# Fitting a nanobody to an OmpA-like domain

The starting design is a 114-residue nanobody that sits against a largely helical patch of an OmpA-like domain-containing protein from Oceanospirillales. All structures and outcomes here come from computation, and none from experiment.

Target: MSSQHGPDRHRWLISYADYMTLLCAFFIMLYSVELLDENQYKAVQEALDGMFTTSSQQLLPQPESATTVLEDNNGMMPLYQTITQQLQVFIDSNELIIEQEGEWVKIRIKADTLFPAGGWEISDEMMDIIEKLAITIRPIPNEINIAGHTDDVPISTESIVSNWDLSALRAVAVVRAFELFGIAPQRMAAMGFSYHQPIFPNNSDEHRLANRRVEILIKQGTINQPWAREENIE

Starting nanobody: QVQLVETGGGLVQPGGSLRLSCTASGFTKRIYVMTWYRQAPGKQRELVAVISRDGIPYNYTDSVRGRFTISRDNTKNMVYLQMNSLKPEDTAVYYCNVYYRDSWGQGTQVTVSS

Co-folded model of the target and the binder:
Amino acid sequence: MSSQHGPDRHRWLISYADYMTLLCAFFIMLYSVELLDENQYKAVQEALDGMFTTSSQQLLPQPESATTVLEDNNGMMPLYQTITQQLQVFIDSNELIIEQEGEWVKIRIKADTLFPAGGWEISDEMMDIIEKLAITIRPIPNEINIAGHTDDVPISTESIVSNWDLSALRAVAVVRAFELFGIAPQRMAAMGFSYHQPIFPNNSDEHRLANRRVEILIKQGTINQPWAREENIE
Amino acid sequence: QVQLVETGGGLVQPGGSLRLSCTASGFTKRIYVMTWYRQAPGKQRELVAVISRDGIPYNYTDSVRGRFTISRDNTKNMVYLQMNSLKPEDTAVYYCNVYYRDSWGQGTQVTVSS
Repeated sequence: MSSQHGPDRHRWLISYADYMTLLCAFFIMLYSVELLDENQYKAVQEALDGMFTTSSQQLLPQPESATTVLEDNNGMMPLYQTITQQLQVFIDSNELIIEQEGEWVKIRIKADTLFPAGGWEISDEMMDIIEKLAITIRPIPNEINIAGHTDDVPISTESIVSNWDLSALRAVAVVRAFELFGIAPQRMAAMGFSYHQPIFPNNSDEHRLANRRVEILIKQGTINQPWAREENIE
Repeated sequence: QVQLVETGGGLVQPGGSLRLSCTASGFTKRIYVMTWYRQAPGKQRELVAVISRDGIPYNYTDSVRGRFTISRDNTKNMVYLQMNSLKPEDTAVYYCNVYYRDSWGQGTQVTVSS
């Protein structure tokens, strides 16, 4: 309690807890969503960097113990807990994985669960999961990025000519389903990464299965400036 | 194959009411999401309302909120759209659909005119 706020971090004023951190983070730090329009572009870039960097950064800077004190300063922990509780059956059946990393709640769903082979239409069984996610996240203003990924096996169909197309269409399918359930379209972005962001090397059937996935990224707003989000809704 | 049949359209005066019905057949599995769309002459098809498997309505377009009510009967695989306080701007062909699909039935014409 004697430290004022280091990146190891503090704040009351909460919320950033503080944010400052900014501050640290702050400036580093910290400036979180203070920069209005740039926050939207930063969130997209951070999602992209975080997806690539998560495989390397998880080893270095994000020990859970270092950030535990800072988690008490915002409401995103209740959202993570709420989503996890509502989806516990699907987590227990290994249909999806939910984790919290930095500014993001990440929900990973295997593509073979969501879609038929080589297709991008959400299966009937998985529409239930999408509805439950939408019910949870619709009432809050958080940004949502949906990222599609494939394995390295080439796809060649009459309607889908590359893994770029397939991954992007799969992300779009999730975006469109969320929109049907009332998620504001201005909160969402769809991204396709083809096979270039694998979780594991594409050297076995088990690894390729894990690489075929959709990730739903919900940005935690440690400093939330509503007029910036409303400006982007236009 | 999968078939969607819309019924219940017609000519009605402003302020009147209609109830549209949609029967979905040819599905081997339970239908999770059912929707109503409409397309006015010269305009793009727009979403009117969505209803989930459990009967929870979503996503009413602003121009119909409070006037239209979507509901469903899962034992018959039917979805309904109760349209009250109809306005000339509601004149369109109304389509139902299931899930996010690009295949459409013939629709049912709703005409609201004085």

Numbering runs sequentially along each chain rather than following an antibody scheme, so residues above 114 always belong to the target.

The binder's Tyr32 and Val33 (CDR1) and Tyr99 (CDR3) rest on target Met127. In CDR2, Val50 meets Leu180, Arg53 forms a salt bridge with Asp128, and Ser52 and Tyr58 hydrogen-bond to Glu131. Each variant carries substitutions in the binder and is compared with the parent, the best design so far.

## Variant 1

Q: What happens to binding when the nanobody carries R30P, R53F, Y58L and Y100F?

A: Predicted binding deteriorates sharply, and no reliable pose emerges. Phenylalanine cannot replace Arg53's salt bridge, nor leucine Tyr58's hydrogen bond, but four simultaneous substitutions leave the cause open.

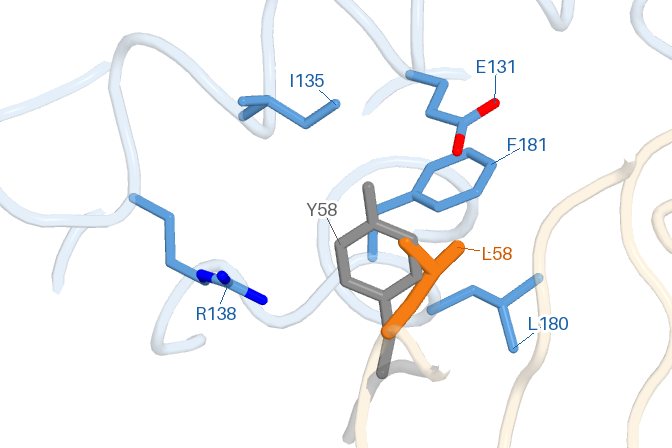
Y58L overlaid on the parent's pose near Glu131, Ile135 and Phe181, with the old side chain gray, the new one orange and target residues blue. Dashes in these pictures mark polar contacts in a single prediction; the description keeps to bonds found in a majority of the models.

## Variant 2

Q: Suppose we swap in Y58E alone. Is that an upgrade?

A: No, a large predicted downgrade, with no dependable pose. Besides its hydrogen bond, Tyr58 lies against target Glu131, Ile135, Arg138 and Phe181. Glutamate probably covers this surface poorly and repels Glu131.

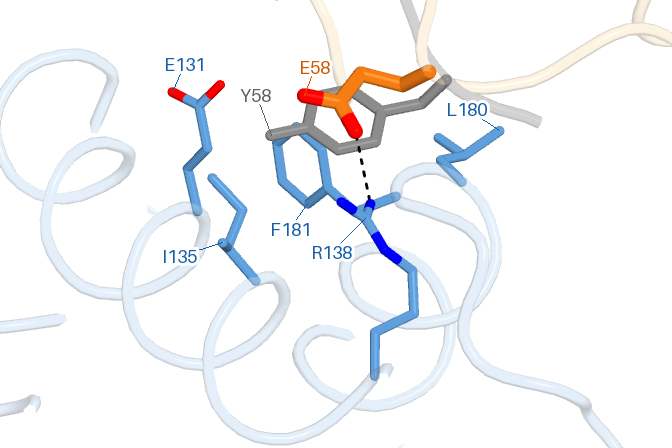
Y58E with target Glu131, Ile135, Arg138 and Phe181.

## Variant 3

Q: In the model, does Y100E tighten or loosen the complex?

A: It loosens the modelled complex, and the pose becomes uncertain. Tyr100 in CDR3 has no stable contact to lose, so perhaps an extra negative charge is unwelcome at this acid-rich site.

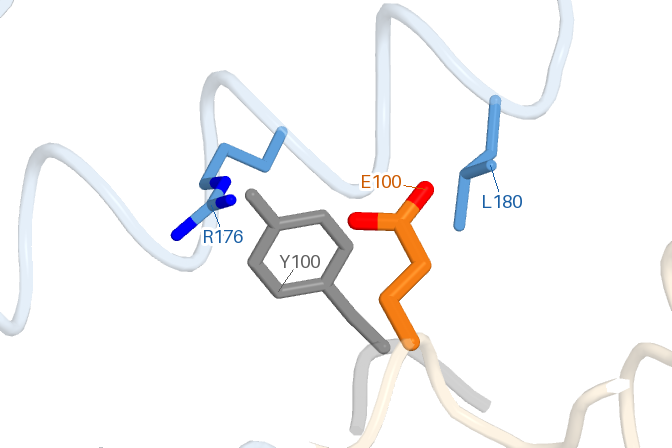
Y100E overlaid on the parent's pose, with target Arg176 and Leu180.

## Variant 4

Q: What happens if we go with Y100Q?

A: Predicted binding improves. Where tyrosine has no lasting partner, Gln100 leans on target Glu121 and hydrogen-bonds to the backbone of Ile122. Its neutral amide seems to suit this loop, since it can donate hydrogen bonds without adding negative charge. This variant becomes the parent.

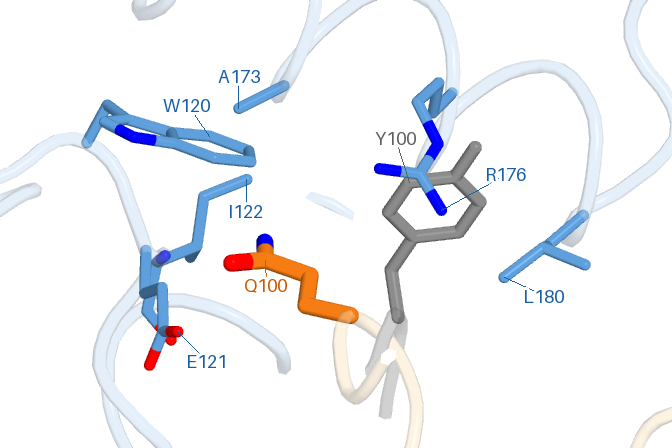
Y100Q with target Trp120, Glu121 and Ile122.

## Variant 5

Q: Could T35L, N59F and Y99M weaken the interaction?

A: Yes, the prediction is far weaker, with no trustworthy pose. Thr35 only grazes target Leu180, but Asn59 hydrogen-bonds to the backbone of Glu179. Tyr99 touches Met127, Arg176, Ala177 and Leu180 and bonds to the backbones of Ala173 and Ala177. Losing either polar side chain could matter.

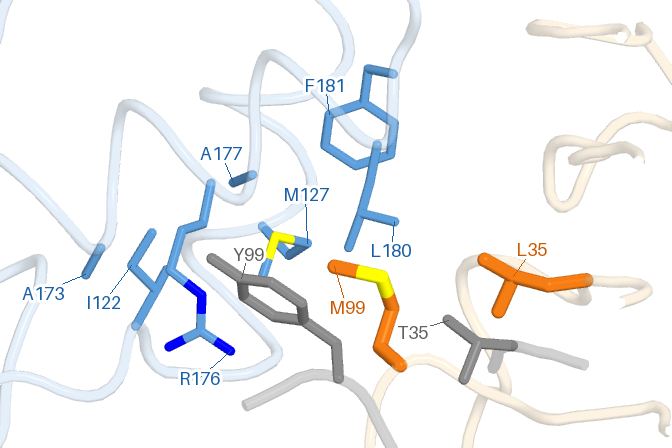
Y99M and T35L with target Met127, Ala173, Arg176, Ala177 and Leu180.

## Variant 6

Q: Would I31L, D54S, I56L and P57L hurt how this binder sticks?

A: No, they are predicted to help, and all four pass into the parent. Asp54 sits close to the like-charged target Glu131, whereas Ser54 hydrogen-bonds to it. Leu57 settles against Glu131, Ile135 and Phe181, where proline has no steady contact, while Tyr58 gives up Glu131 and Phe181. Positions 31 and 56 stay peripheral. Relieved repulsion and new hydrophobic packing are plausible reasons, though neither is isolated.

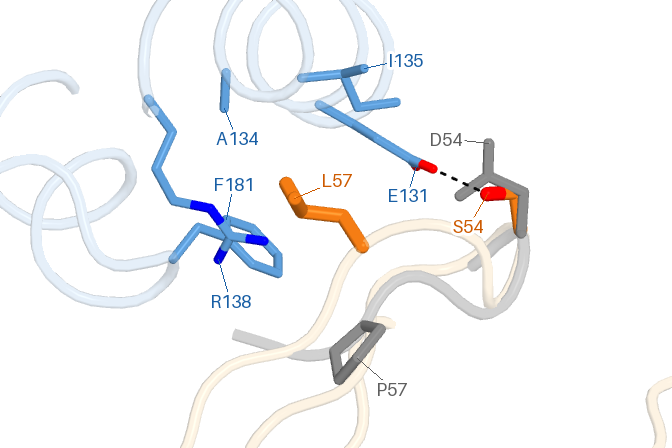
P57L and D54S, with the earlier binder overlaid on the new pose, near target Glu131, Ile135 and Phe181.

## Variant 7

Q: What happens to binding with L57V, Y58I and D102N?

A: Predicted binding deteriorates. Val57 keeps leucine's partners, but Ile58 lacks the backbone hydrogen bond that Tyr58 now makes to target Arg138. Position 102 has no stable contact either way. Binder Arg30 and Arg53 also lose interactions with Asp124, so the cost may be spread out.

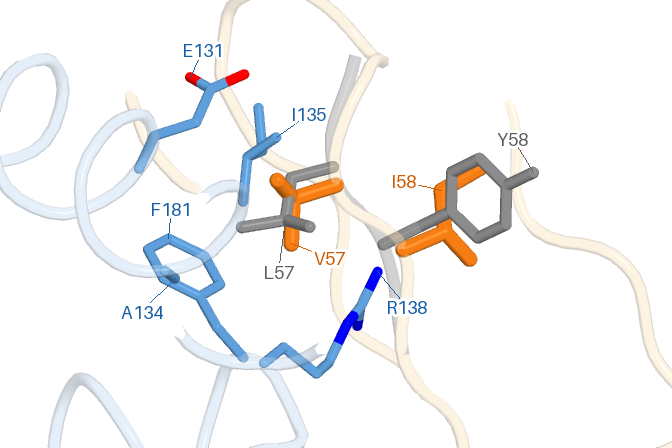
L57V and Y58I with target Glu131, Ile135, Arg138 and Phe181.

## Variant 8

Q: Suppose we introduce L31Y, V50I, R53K and L57S. Is that an upgrade?

A: No, a steep predicted downgrade, without a credible pose. Serine is too small and polar to reproduce Leu57's packing, and lysine may not bridge target Asp124 and Asp128 as Arg53 does. The bulkier residues at 31 and 50 could also contribute.

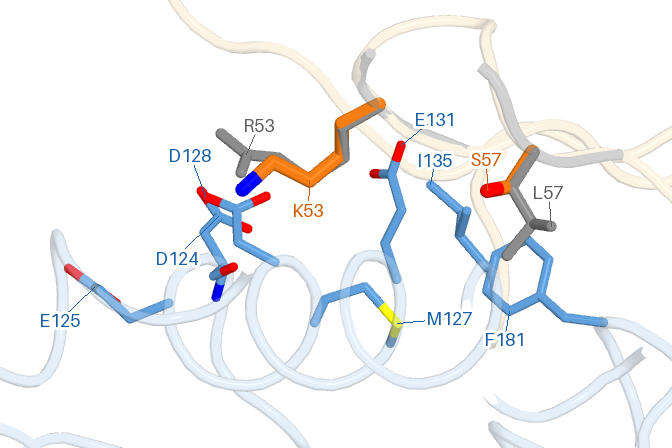
L57S and R53K overlaid on the parent's pose, with target Asp124, Asp128, Ile135 and Phe181.

## Variant 9

Q: Do R30Y, L31Y, Y99F and Q100I tighten or loosen the modelled complex?

A: They loosen it greatly in the model, which finds no convincing pose. The set removes Arg30's salt bridge to target Asp124, Tyr99's hydroxyl and Gln100's amide. Trading so much polar chemistry for hydrophobic bulk may be the problem.

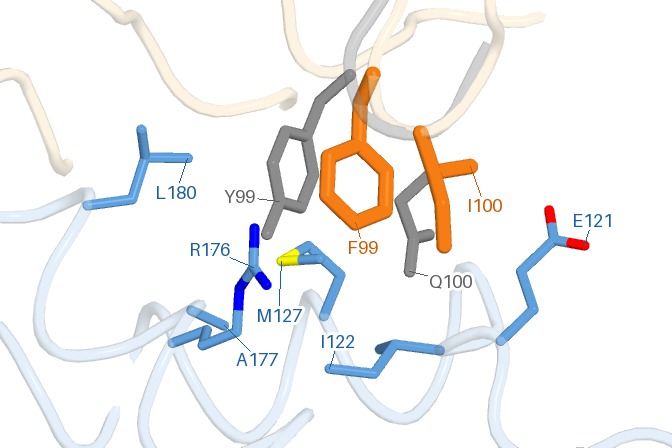
Y99F and Q100I overlaid on the parent's pose, with target Glu121, Ile122, Met127 and Leu180.

## Variant 10

Q: What if we go with S54V, L57W and Y99F?

A: Predicted binding gets much weaker, and the pose is unresolved. Valine lacks the hydroxyl that Ser54 offers target Glu131, tryptophan may crowd Leu57's niche, and Tyr99 again loses its hydroxyl. Their effects cannot be separated.

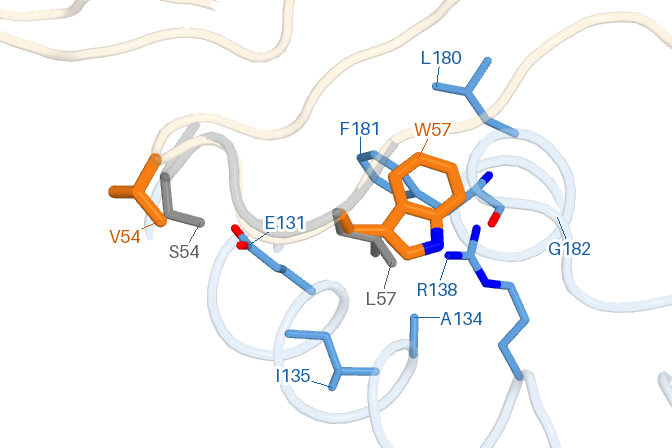
L57W and S54V overlaid on the parent's pose, with target Glu131, Ile135 and Phe181.

## Variant 11

Q: Could N59L weaken the interaction?

A: Yes, it is predicted to weaken it greatly, leaving no reliable pose. In this parent, Asn59 hydrogen-bonds to the backbone of target Leu180 and rests on Phe181. Leucine is similar in size but has no amide, which suggests that the hydrogen bond matters.

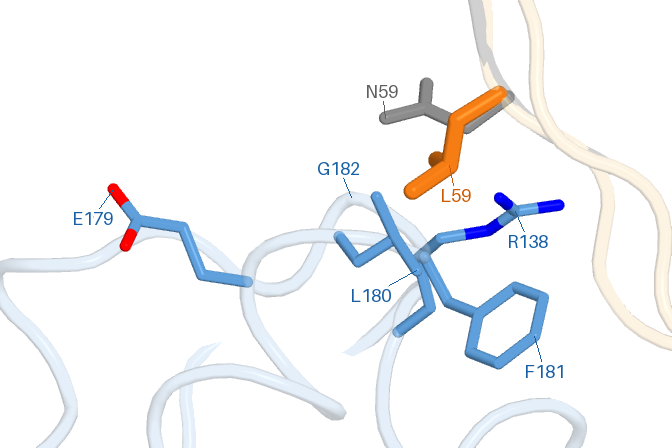
N59L overlaid on the parent's pose, with target Glu179, Leu180, Phe181 and Gly182.

## Variant 12

Q: Would R30N, L31N, L57F and Y58F hurt binding?

A: Yes, they are predicted to hurt badly. The pose shifts, and Arg30's salt bridge and the bond from position 58 to target Arg138 disappear. Phe57 leaves Glu131 and Ile135 for target Tyr41 and Leu180, keeping Phe181, which binder Val33, Val50 and Ser52 all lose. The ring at 57 may fit the original niche poorly, though it does not change alone.

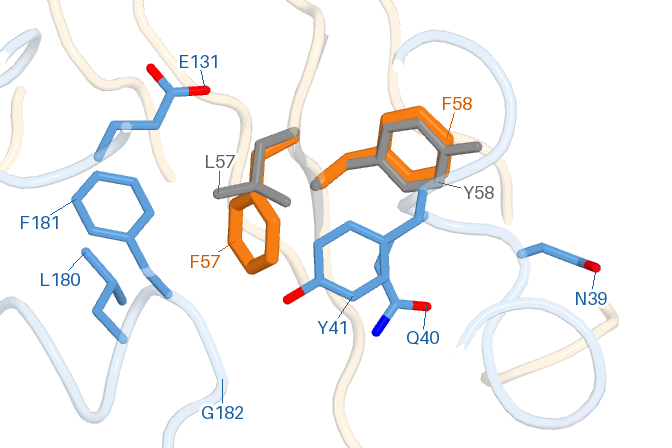
L57F and Y58F, with the earlier binder overlaid on the new pose, near target Tyr41, Leu180 and Phe181.

## Variant 13

Q: What happens to binding with V50I, S52R, L56R and Y99K?

A: Predicted binding falls steeply, and no firm pose remains. Positive charge might seem to suit an acidic site, but Ser52 lies against target Glu131 and Phe181, where arginine may not fit. Lysine also replaces the Tyr99 ring that covers Met127 and Leu180. No single cause is established.

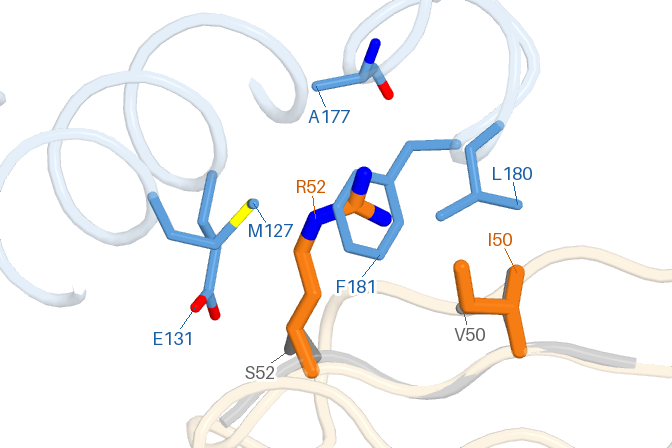
S52R and V50I overlaid on the parent's pose, with target Glu131, Leu180 and Phe181.

## Variant 14

Q: Suppose we swap in Q100K. Is that an upgrade?

A: No, a predicted downgrade. Lys100 merely brushes target Ile122, losing glutamine's backbone hydrogen bond and its packing on Glu121. The pose moves, and binder Arg101 loses its salt bridge to Glu121. With both glutamate and lysine falling short, this position appears to prefer a neutral amide.

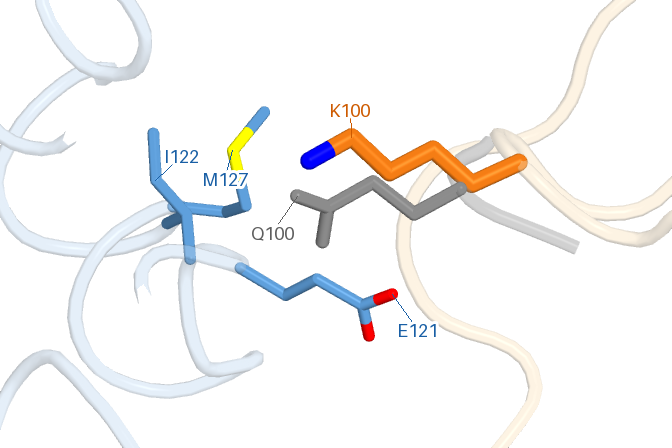
Q100K with target Glu121, Ile122 and Met127.

## Variant 15

Q: Do K29L, S52T and Y58T tighten or loosen the modelled complex?

A: They tighten the modelled complex, giving a new parent. Thr52 keeps serine's contacts with target Glu131 and Phe181, Thr58 keeps the backbone bond to Arg138, and position 29 still has no steady partner. Binder Tyr32, Arg53 and Asn59 gain contacts with Asp124, Glu125 and Gly182 respectively, while Arg30 and Arg53 lose salt bridges to Asp124. These trades do not clearly explain the gain.

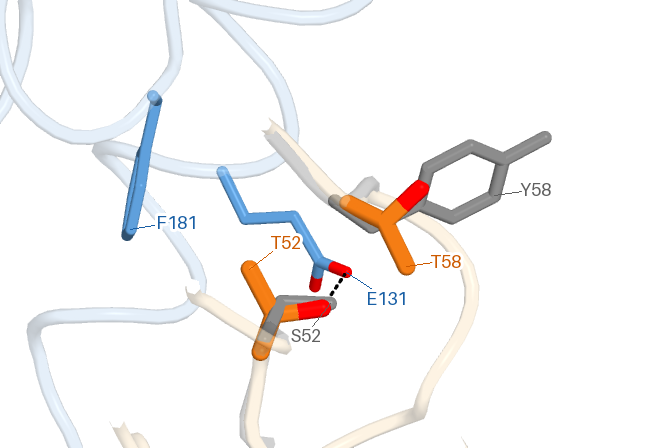
S52T and Y58T with target Glu131 and Phe181.

## Variant 16

Q: What happens if we go with V33E, S54K and L57W?

A: Predicted binding gets far weaker, with no dependable pose. Glutamate brings charge to where Val33 meets the hydrophobic target residues Met127 and Phe181. Lysine replaces Ser54's short hydrogen-bonding side chain, and tryptophan may again be too large. Any of these could be responsible.

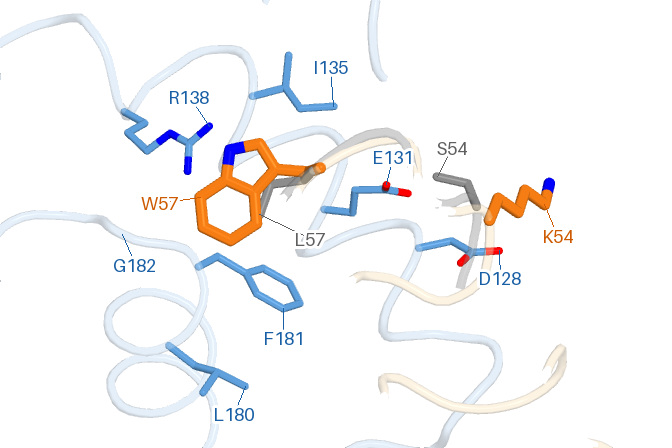
L57W and S54K overlaid on the parent's pose, with target Glu131, Ile135 and Phe181.

## What this target wants

Variant 15 is the best design overall, with a confidently modelled interface and far better predicted binding than the start. It carries K29L, I31L, S52T, D54S, I56L, P57L, Y58T and Y100Q.

Final nanobody: QVQLVETGGGLVQPGGSLRLSCTASGFTLRLYVMTWYRQAPGKQRELVAVITRSGLLTNYTDSVRGRFTISRDNTKNMVYLQMNSLKPEDTAVYYCNVYQRDSWGQGTQVTVSS

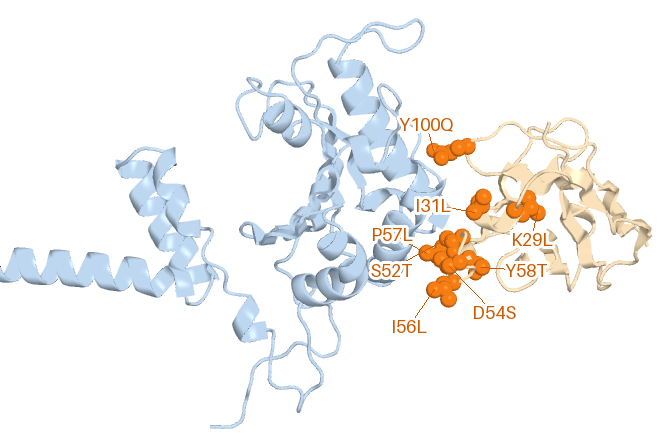
The final complex, with the target pale blue, the binder pale orange and side chains that differ from the start as orange spheres.

The predictions favor hydrophobic cover for target Met127, Ile135, Leu180 and Phe181, supplied by binder Val33, Leu47, Val50, Leu57 and Tyr99. Around that core, they favor small hydroxyl side chains at 52 and 54 for Glu131, and arginines at 53 and 101 for Asp128 and Asp124. Single substitutions give the firmest support for neutral amides at 59 and 100, which bond to the target's backbone. Once Leu57 is present, position 58 bonds through its backbone and accepts threonine.

The predictions argue against acidic side chains near Glu131, either charge at 100, and a hydrophobic replacement for Asn59. Less certainly, since these changes come only in groups, they discourage large rings at 57 and replacing Tyr99.